Mutations in a nanobody modelled against a DUF4404 family protein

The nanobody covers a largely helical surface of a DUF4404 family protein from Fuerstiella marisgermanici, where charged and polar side chains lie among leucines and alanines. All structures and binding effects here are computed, not measured, and may be mistaken.

Target sequence: MPREELRNTLASLHETLSGTDDVDPETRELLKSVTSDIERILADEESATEVGDSLTERIEDSMRAFKVSHPIIGGLLQRLSDGLANMGI

Starting nanobody: QVQLVESGGGLVRTGGSLRLSCAASGSIFGLSVFKWYRQAPGLQREWIATIYSSGIVDYASSVEGRFTGSRENEETVYLYLNNLEPEDTAVYYCEVFLVLTSETYWGQGTQVTVSS

A model of the two together, with the target as the first chain:
């Protein structure tokens, strides 16, 4: 169940970001990095141990960037953080 | 259902270059992760590169600096093979992982032959 929830949340984030035009380039690149690391975890379980604290910190940075301006994106990032924590990451 | 078709393989001399393509013929909804592998006769399949949905690419150390992966869109990726050597001779395969459904599909492979 945790991996399925992580997949669904990442897909929702991707869809929401595709419809969002007012994200600055630096924040968009940060989210691309987060997305790729989660995809790495989902596609190859051995990679999960290699992305640990760096991924968590980047998700937290992204949440701060979106918390007020795009609450839906912020909420999705919180769910990603919770999902990773439930997987021991 | 997704079908992958690799293309662009062929015979090339040492030091030469090729561009391999991998194209999906079915609908891909959402995020997809492509991987390139190769297999020489009598050897195990070797991971070469992973191309994430964003276009970020991870490479195996054996090809880093010589091969470049890129992504055109959700259904198509490339692998640029530069400074080819005879040990790069192999069948090159692509694989796609569909994030939403957790499904994996493979192509049939394209032959790359590097002559001395």
């Amino acid at each position: 169940m945790p991996r399925e929830e992580l997949r669904n949340t990442l897909a929702s984030l991707h869809e929401t970001l595709s419809g969002t035009d007012d994200v600055d380039p630096e924040t968009r690149e940060l989210l691309k990095s987060v997305t790729s690391d989660i995809e790495r975890i989902l596609a190859d379980e051995e990679s999960a141990t290699e992305v640990g604290d760096s991924l968590t910190e980047r998700i937290e940075d992204s949440m701060r960037a979106f918390k007020v301006s795009h609450p839906i994106i912020g909420g999705l990032l919180q769910r990603l953080s919770d999902g990773l924590a439930n997987m021991g990451i | 259902q997704v079908q992958l078709v690799e293309s662009g393989g062929g015979l090339v001399r040492t030091g030469g270059s090729l561009r391999l393509s991998c194209a999906a013929s079915g609908s891909i909804f959402g995020l997809s992760v492509f991987k390139w592998y190769r297999q020489a006769p009598g050897l195990q399949r070797e991971w070469i590169a992973t191309i994430y949905s964003s276009g970020i690419v991870d490479y195996a150390s054996s090809v880093e600096g010589r091969f470049t992966g890129s992504r055109e869109n959700e259904e198509t990726v490339y692998l640029y093979l530069n400074n080819l050597e005879p040990e790069d001779t192999a069948v090159y395969y692509c694989e796609v992982f569909l994030v939403l459904t957790s499904e994996t599909y493979w192509g049939q492979g394209t032959q790359v032959t590097v002559s001395s």

Residues are numbered sequentially along each chain, not by an antibody scheme. Mutations are all in the binder, and each mutant is compared with the parent sequence, the best design up to that point.

1. S53K changes a CDR2 serine that hydrogen-bonds to target Glu39 through both backbone and side chain. The mutant is far less likely to bind, by the model, and is discarded. No reliable complex emerges. Although lysine complements the charge of glutamate, it is probably too long to reproduce these close-range bonds.

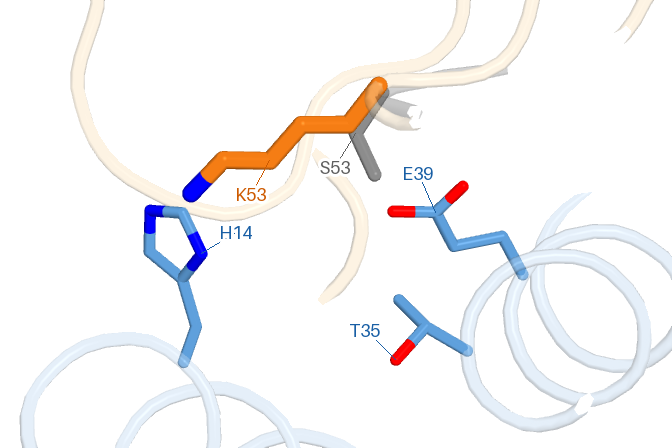
S53K laid onto the parent's pose, with the old side chain gray, the new one orange and target His14, Thr35 and Glu39 blue. In every panel, a dashed line is a polar contact in that particular model; the text follows the consensus of the predictions, so the two can differ.

2. F97W enlarges a CDR3 aromatic residue that rests on target Leu42 and Ala43. Predicted affinity increases, and the mutant becomes the parent sequence. Trp97 keeps only the Leu42 contact; binder Leu100 gains target Asn8, while binder Tyr52 loses its hydrogen bond to target Arg40. The broader ring may cover the hydrophobic patch better, though the contacts do not clearly explain the gain.

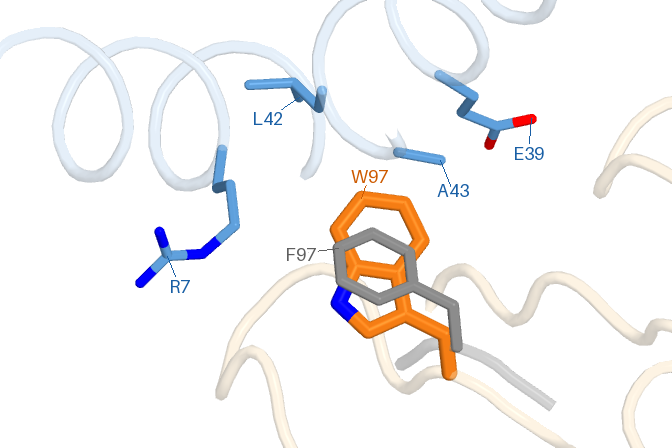
F97W with target Arg7, Glu39, Leu42 and Ala43.

3. S53T alters the serine bonded to target Glu39, and S102N a CDR3 serine lying against target Arg7. The pair is favored by the calculation and carried forward. Both positions keep their contacts, and binder Leu31 adds one with target Ala11. Threonine retains the hydroxyl and may hold it more rigidly, but the two mutations cannot be credited separately.

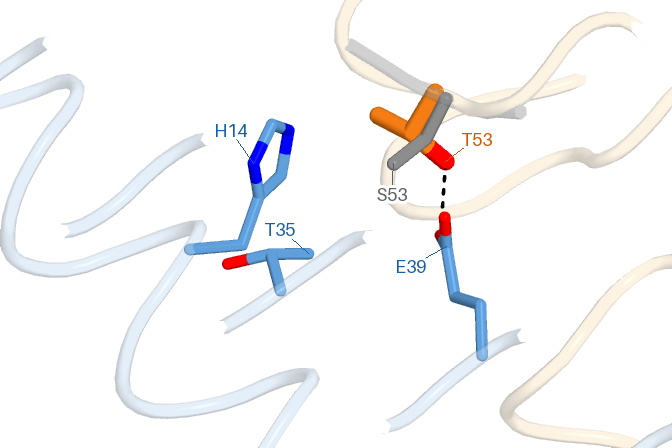
S53T with target His14, Thr35 and Glu39.

4. L31P replaces a CDR1 leucine touching target Leu10, Ala11 and His14. This is predicted to improve binding and is retained. Pro31 keeps Ala11 and His14. Binder Ile56 gains contacts with target Lys32 and Ser36, and framework Glu74 hydrogen-bonds to target His14, while the contact of binder Leu100 with target Asn8 disappears. A more compact residue may let the neighboring loops settle against the helices.

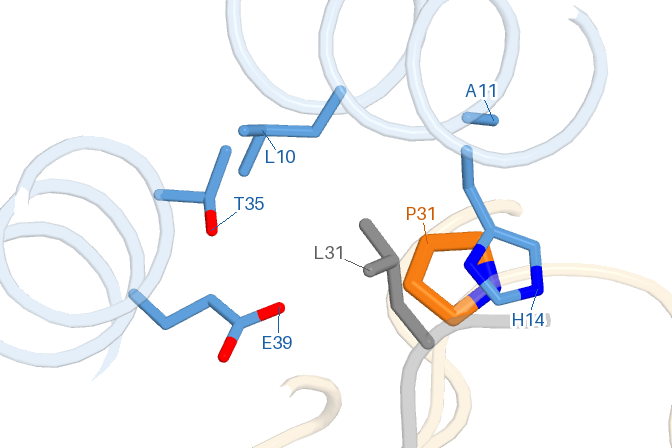
L31P with target Leu10, Ala11, His14, Thr35 and Glu39.

5. T53R substitutes arginine for the threonine hydrogen-bonded to target Glu39. Predicted affinity decreases sharply, so Thr53 stays. The model cannot place the mutant with confidence. As with lysine, an attractive charge apparently cannot make up for the loss of a short hydroxyl side chain.

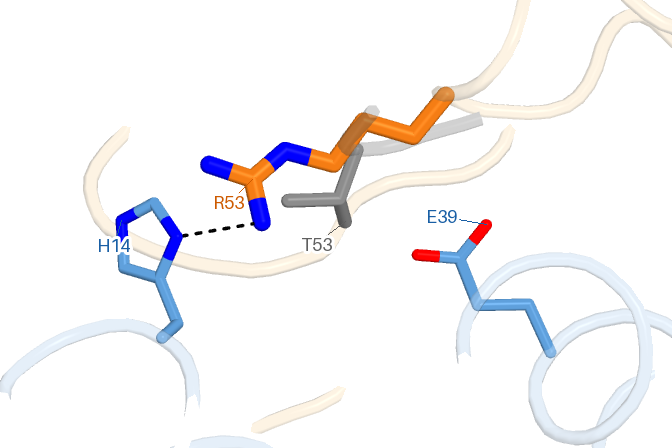
T53R with target His14 and Glu39.

6. V99D puts an acid in place of a CDR3 valine that lies against target Arg7 and bonds to it through the backbone. The calculation strongly disfavors the mutation, and it is dropped. No dependable pose is found. Despite the nearby arginine, aspartate would probably have to shed its water in a partly nonpolar site close to target Glu39.

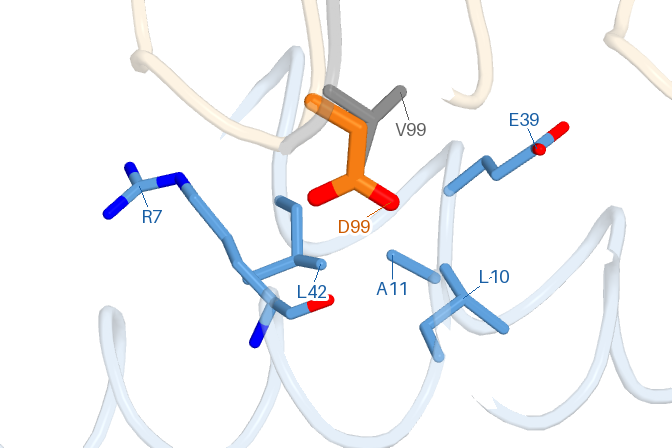
V99D with target Arg7, Leu10, Ala11, Glu39 and Leu42.

7. T53I removes the hydroxyl bonded to target Glu39, while S54G removes the adjacent side chain, which touches target Lys32. Together they are predicted to be highly deleterious, and neither is kept. The binding mode becomes uncertain. Isoleucine is branched like threonine but has no side-chain donor, and glycine may loosen CDR2; either could be responsible.

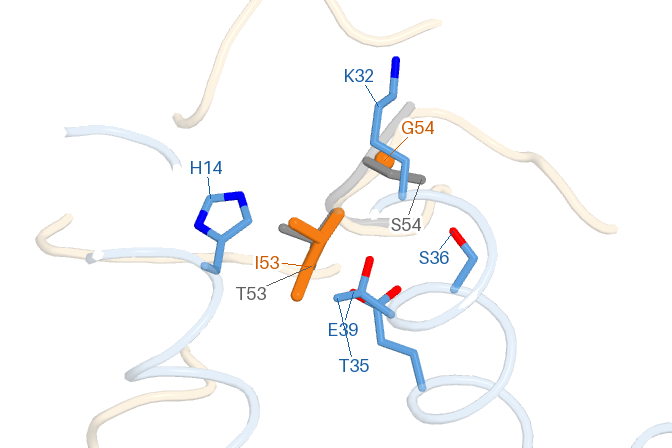
T53I and S54G with target His14, Lys32, Thr35, Ser36 and Glu39.

8. P31L and W97F restore two starting residues, alongside T104S. In the parent sequence, Pro31 touches target Ala11 and His14, Trp97 touches target Glu39 and Leu42, and Thr104 has no steady contact. The mutant is less likely to bind, by the model, and is set aside. Leu31 regains target Leu10 and Phe97 trades Glu39 for Ala43, while Ser104 remains unengaged. Two hydrogen bonds appear elsewhere, but binder Ile56, Glu74 and Leu100 each lose a contact. The result agrees with mutants 2 and 4 without isolating either reversion.

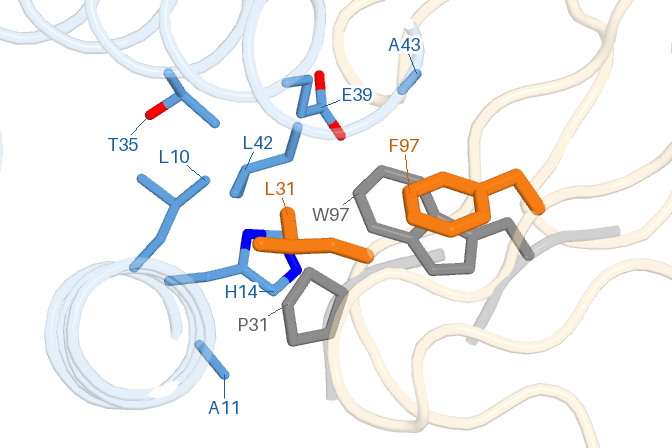
P31L and W97F with target Leu10, Ala11, His14, Glu39, Leu42 and Ala43.

9. P31G, V33H and Y52F change the proline on target Ala11 and His14, a CDR1 valine on target Glu39, and a CDR2 tyrosine spanning target Ser36, Glu39 and Arg40. The combination is predicted to be beneficial and becomes the parent sequence. Gly31 only grazes His14, Phe52 keeps the tyrosine's contacts, and His33 hydrogen-bonds to both target Glu39 and Glu45. Binder Phe29 and the Gly30 backbone now engage target Glu15, and binder Lys35 forms a salt bridge with Glu45. Binder Ile56, Glu74 and Trp97 each give up a contact. The new polar network around CDR1 plausibly outweighs these losses, though no single mutation can take the credit.

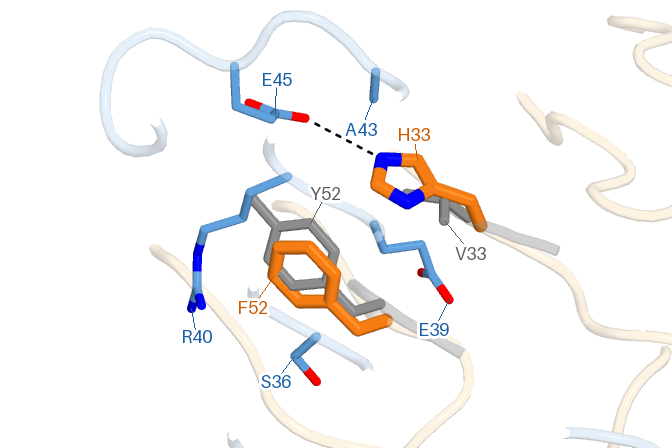
Y52F and V33H with target Ser36, Glu39, Arg40, Ala43 and Glu45.

10. H33R replaces the histidine that bridges target Glu39 and Glu45. Predicted affinity decreases, and His33 is retained. Arg33 forms a salt bridge with Glu45 but leaves Glu39, while binder Trp97 picks up Glu39 and Val99 packs against target Arg7. A compact ring that reaches both carboxylates seems to suit this site better than a long cation that reaches one.

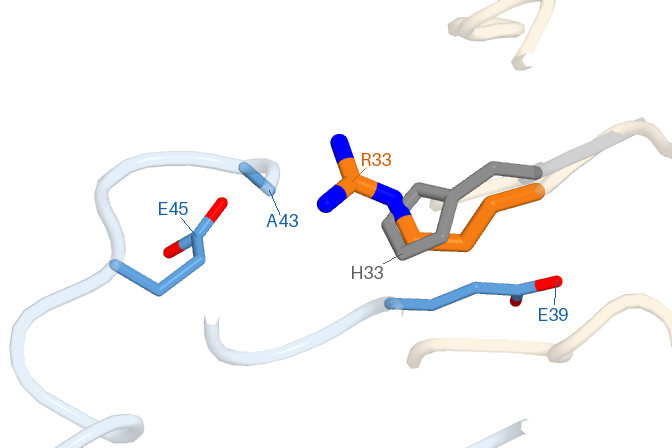
H33R with target Glu39, Ala43 and Glu45.

11. G30Y adds a ring to the glycine whose backbone bonds to target Glu15, and S54G removes the serine that touches target Lys32 and hydrogen-bonds to target Ser36. The pair is predicted to impair binding severely and is rejected. No convincing complex is obtained. Tyrosine may distort CDR1, but the loss of the serine could also account for the result.

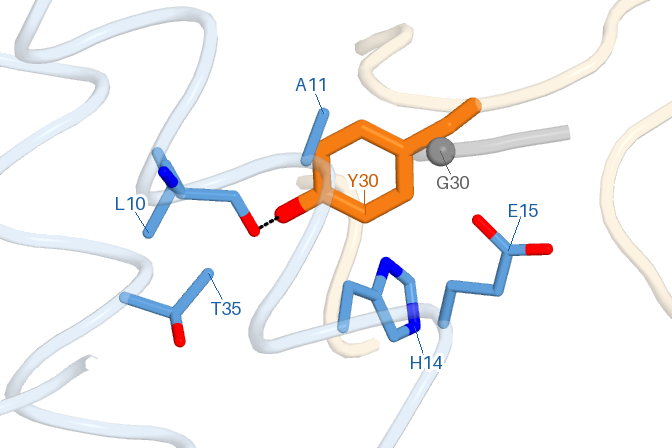
G30Y with target Leu10, Ala11, His14, Glu15 and Thr35.

12. G31W places tryptophan where glycine just brushes target His14, and S54G again removes the serine at target Lys32 and Ser36. By the model, this mutant is much less likely to bind, so the parent sequence stands. Its placement is unresolved. The indole may crowd the helix, although S54G, shared with mutants 7 and 11 and not tested alone, confounds that reading.

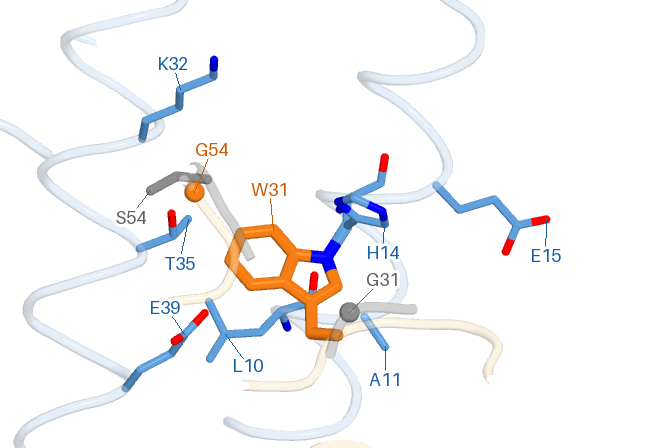
G31W and S54G with target Ala11, His14, Glu15, Lys32, Thr35 and Glu39.

13. G30N, G31L and H33F alter three CDR1 residues, which respectively bond to target Glu15, skim target His14, and bond to target Glu39 and Glu45. The set is strongly disfavored by the calculation and abandoned. The model settles on no trustworthy pose. Phenylalanine cannot supply histidine's hydrogen bonds, and replacing both glycines probably restricts the loop, but these effects are not separated.

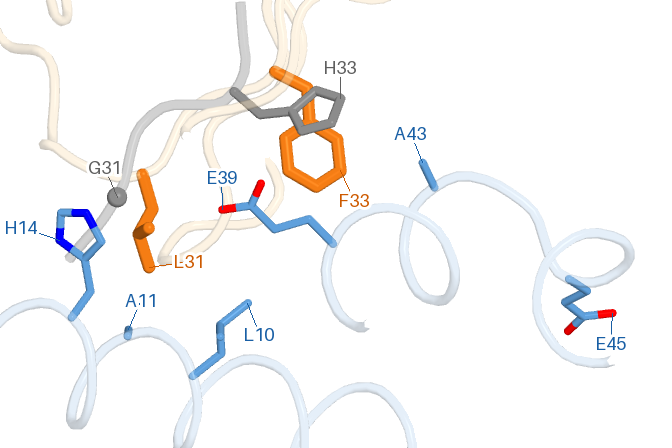
H33F and G31L with target Leu10, Ala11, His14, Glu39, Ala43 and Glu45.

14. S54R lengthens the CDR2 residue that touches target Lys32 and hydrogen-bonds to target Ser36. A steep fall in predicted affinity follows, and Ser54 stays. No well-defined complex results. Arginine would bring bulk and positive charge beside Lys32 while removing the hydroxyl; the loss of that group would also fit the three S54G mutants.

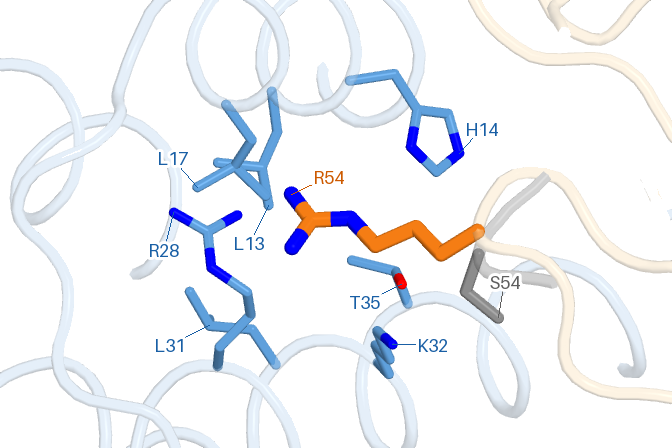
S54R laid onto the parent's pose, with target His14, Leu17, Arg28, Lys32 and Thr35.

15. G31L, on its own, returns leucine to the position where glycine lightly touches target His14. It is predicted to be strongly deleterious and is not adopted. Leu31 recovers target Leu10, Ala11 and His14, and binder Val99 and Leu100 gain packing on target Arg7 and Asn8. However, binder Phe29 and Gly30 lose target Glu15, and binder His33 loses its bond to target Glu45. Leucine appears to buy local packing at the expense of the wider CDR1 arrangement, and may likewise have contributed to the result for mutant 13.

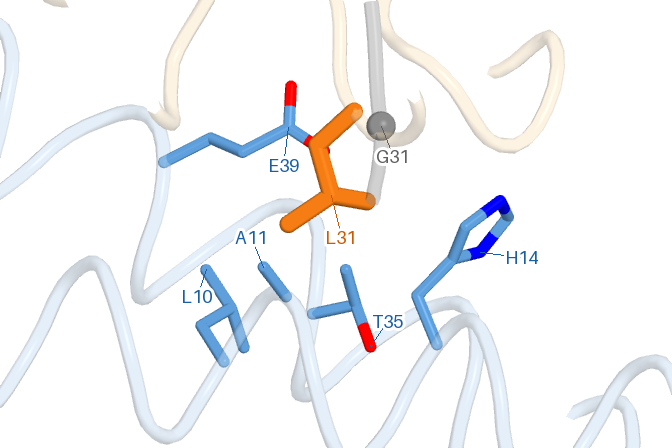
G31L with target Leu10, Ala11, His14, Thr35 and Glu39.

16. F29Y adds a hydroxyl to the ring lying on target Glu15, and T50M lengthens a CDR2 residue in marginal contact with target Glu45. Predicted affinity decreases greatly, leaving the parent sequence unchanged. Neither new residue makes a steady target contact, and binder His33 loses its bond to Glu45. Tyrosine may shift CDR1, or methionine may disturb the histidine; the contacts do not distinguish these possibilities.

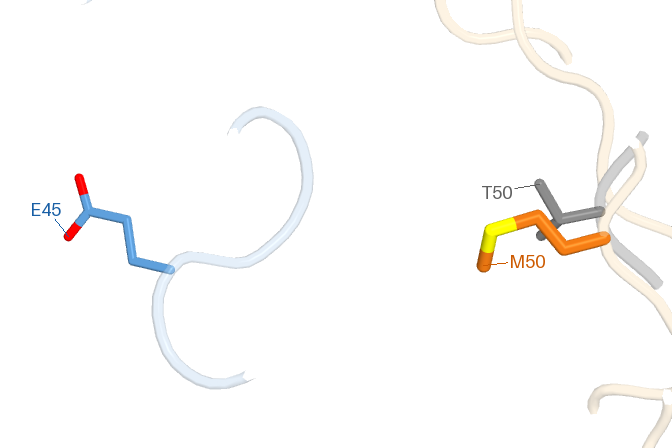
T50M with target Glu45.

17. K35P replaces the lysine paired with target Glu45, and T53P the threonine that touches target His14 and bonds to target Glu39. The mutant is predicted to impair binding drastically and is discarded. It cannot be positioned reliably. The prolines remove a charge, a hydroxyl and two backbone amide hydrogens, so both the interface and the nanobody's own fold may suffer.

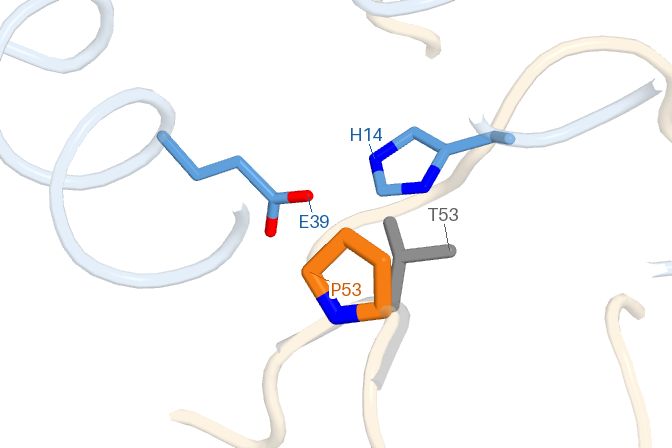
T53P laid onto the parent's pose, with target His14 and Glu39.

The best design overall is mutant 9, which differs from the start by L31G, V33H, Y52F, S53T, F97W and S102N. It is far more likely to bind than the starting nanobody, by the model, and its interface is predicted with confidence.

Final nanobody: QVQLVESGGGLVRTGGSLRLSCAASGSIFGGSHFKWYRQAPGLQREWIATIFTSGIVDYASSVEGRFTGSRENEETVYLYLNNLEPEDTAVYYCEVWLVLTNETYWGQGTQVTVSS

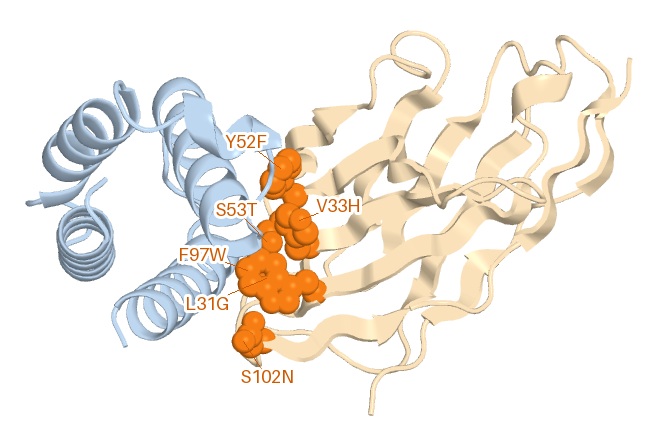
The final complex, with the target pale blue, the binder pale orange and side chains that differ from the start as orange spheres.

The predictions favor a binder that meets this target's glutamates with well-placed hydrogen-bond donors. Target Glu39 is central, served by a short hydroxyl residue at binder position 53 and by binder His33, which also shares target Glu45 with binder Lys35. A small residue at binder position 31, glycine in the best design, appears to let Phe29 and the Gly30 backbone reach target Glu15. In CDR2, the model keeps a small polar Ser54 at target Lys32 and Ser36, an aromatic ring at position 52 across target Ser36, Glu39 and Arg40, and Asp58 paired with Arg40. In CDR3, it favors tryptophan at position 97 over target Leu42, and nonpolar Val99 beside target Leu10 and Ala11, with the backbones of Val99 and Leu100 bonding to target Arg7.

The calculations argue against long basic side chains at binder positions 33, 53 and 54, an acid at 99, and bulk at 31. On this surface, a complementary charge or extra packing is not expected to help if it displaces the existing hydrogen bonds.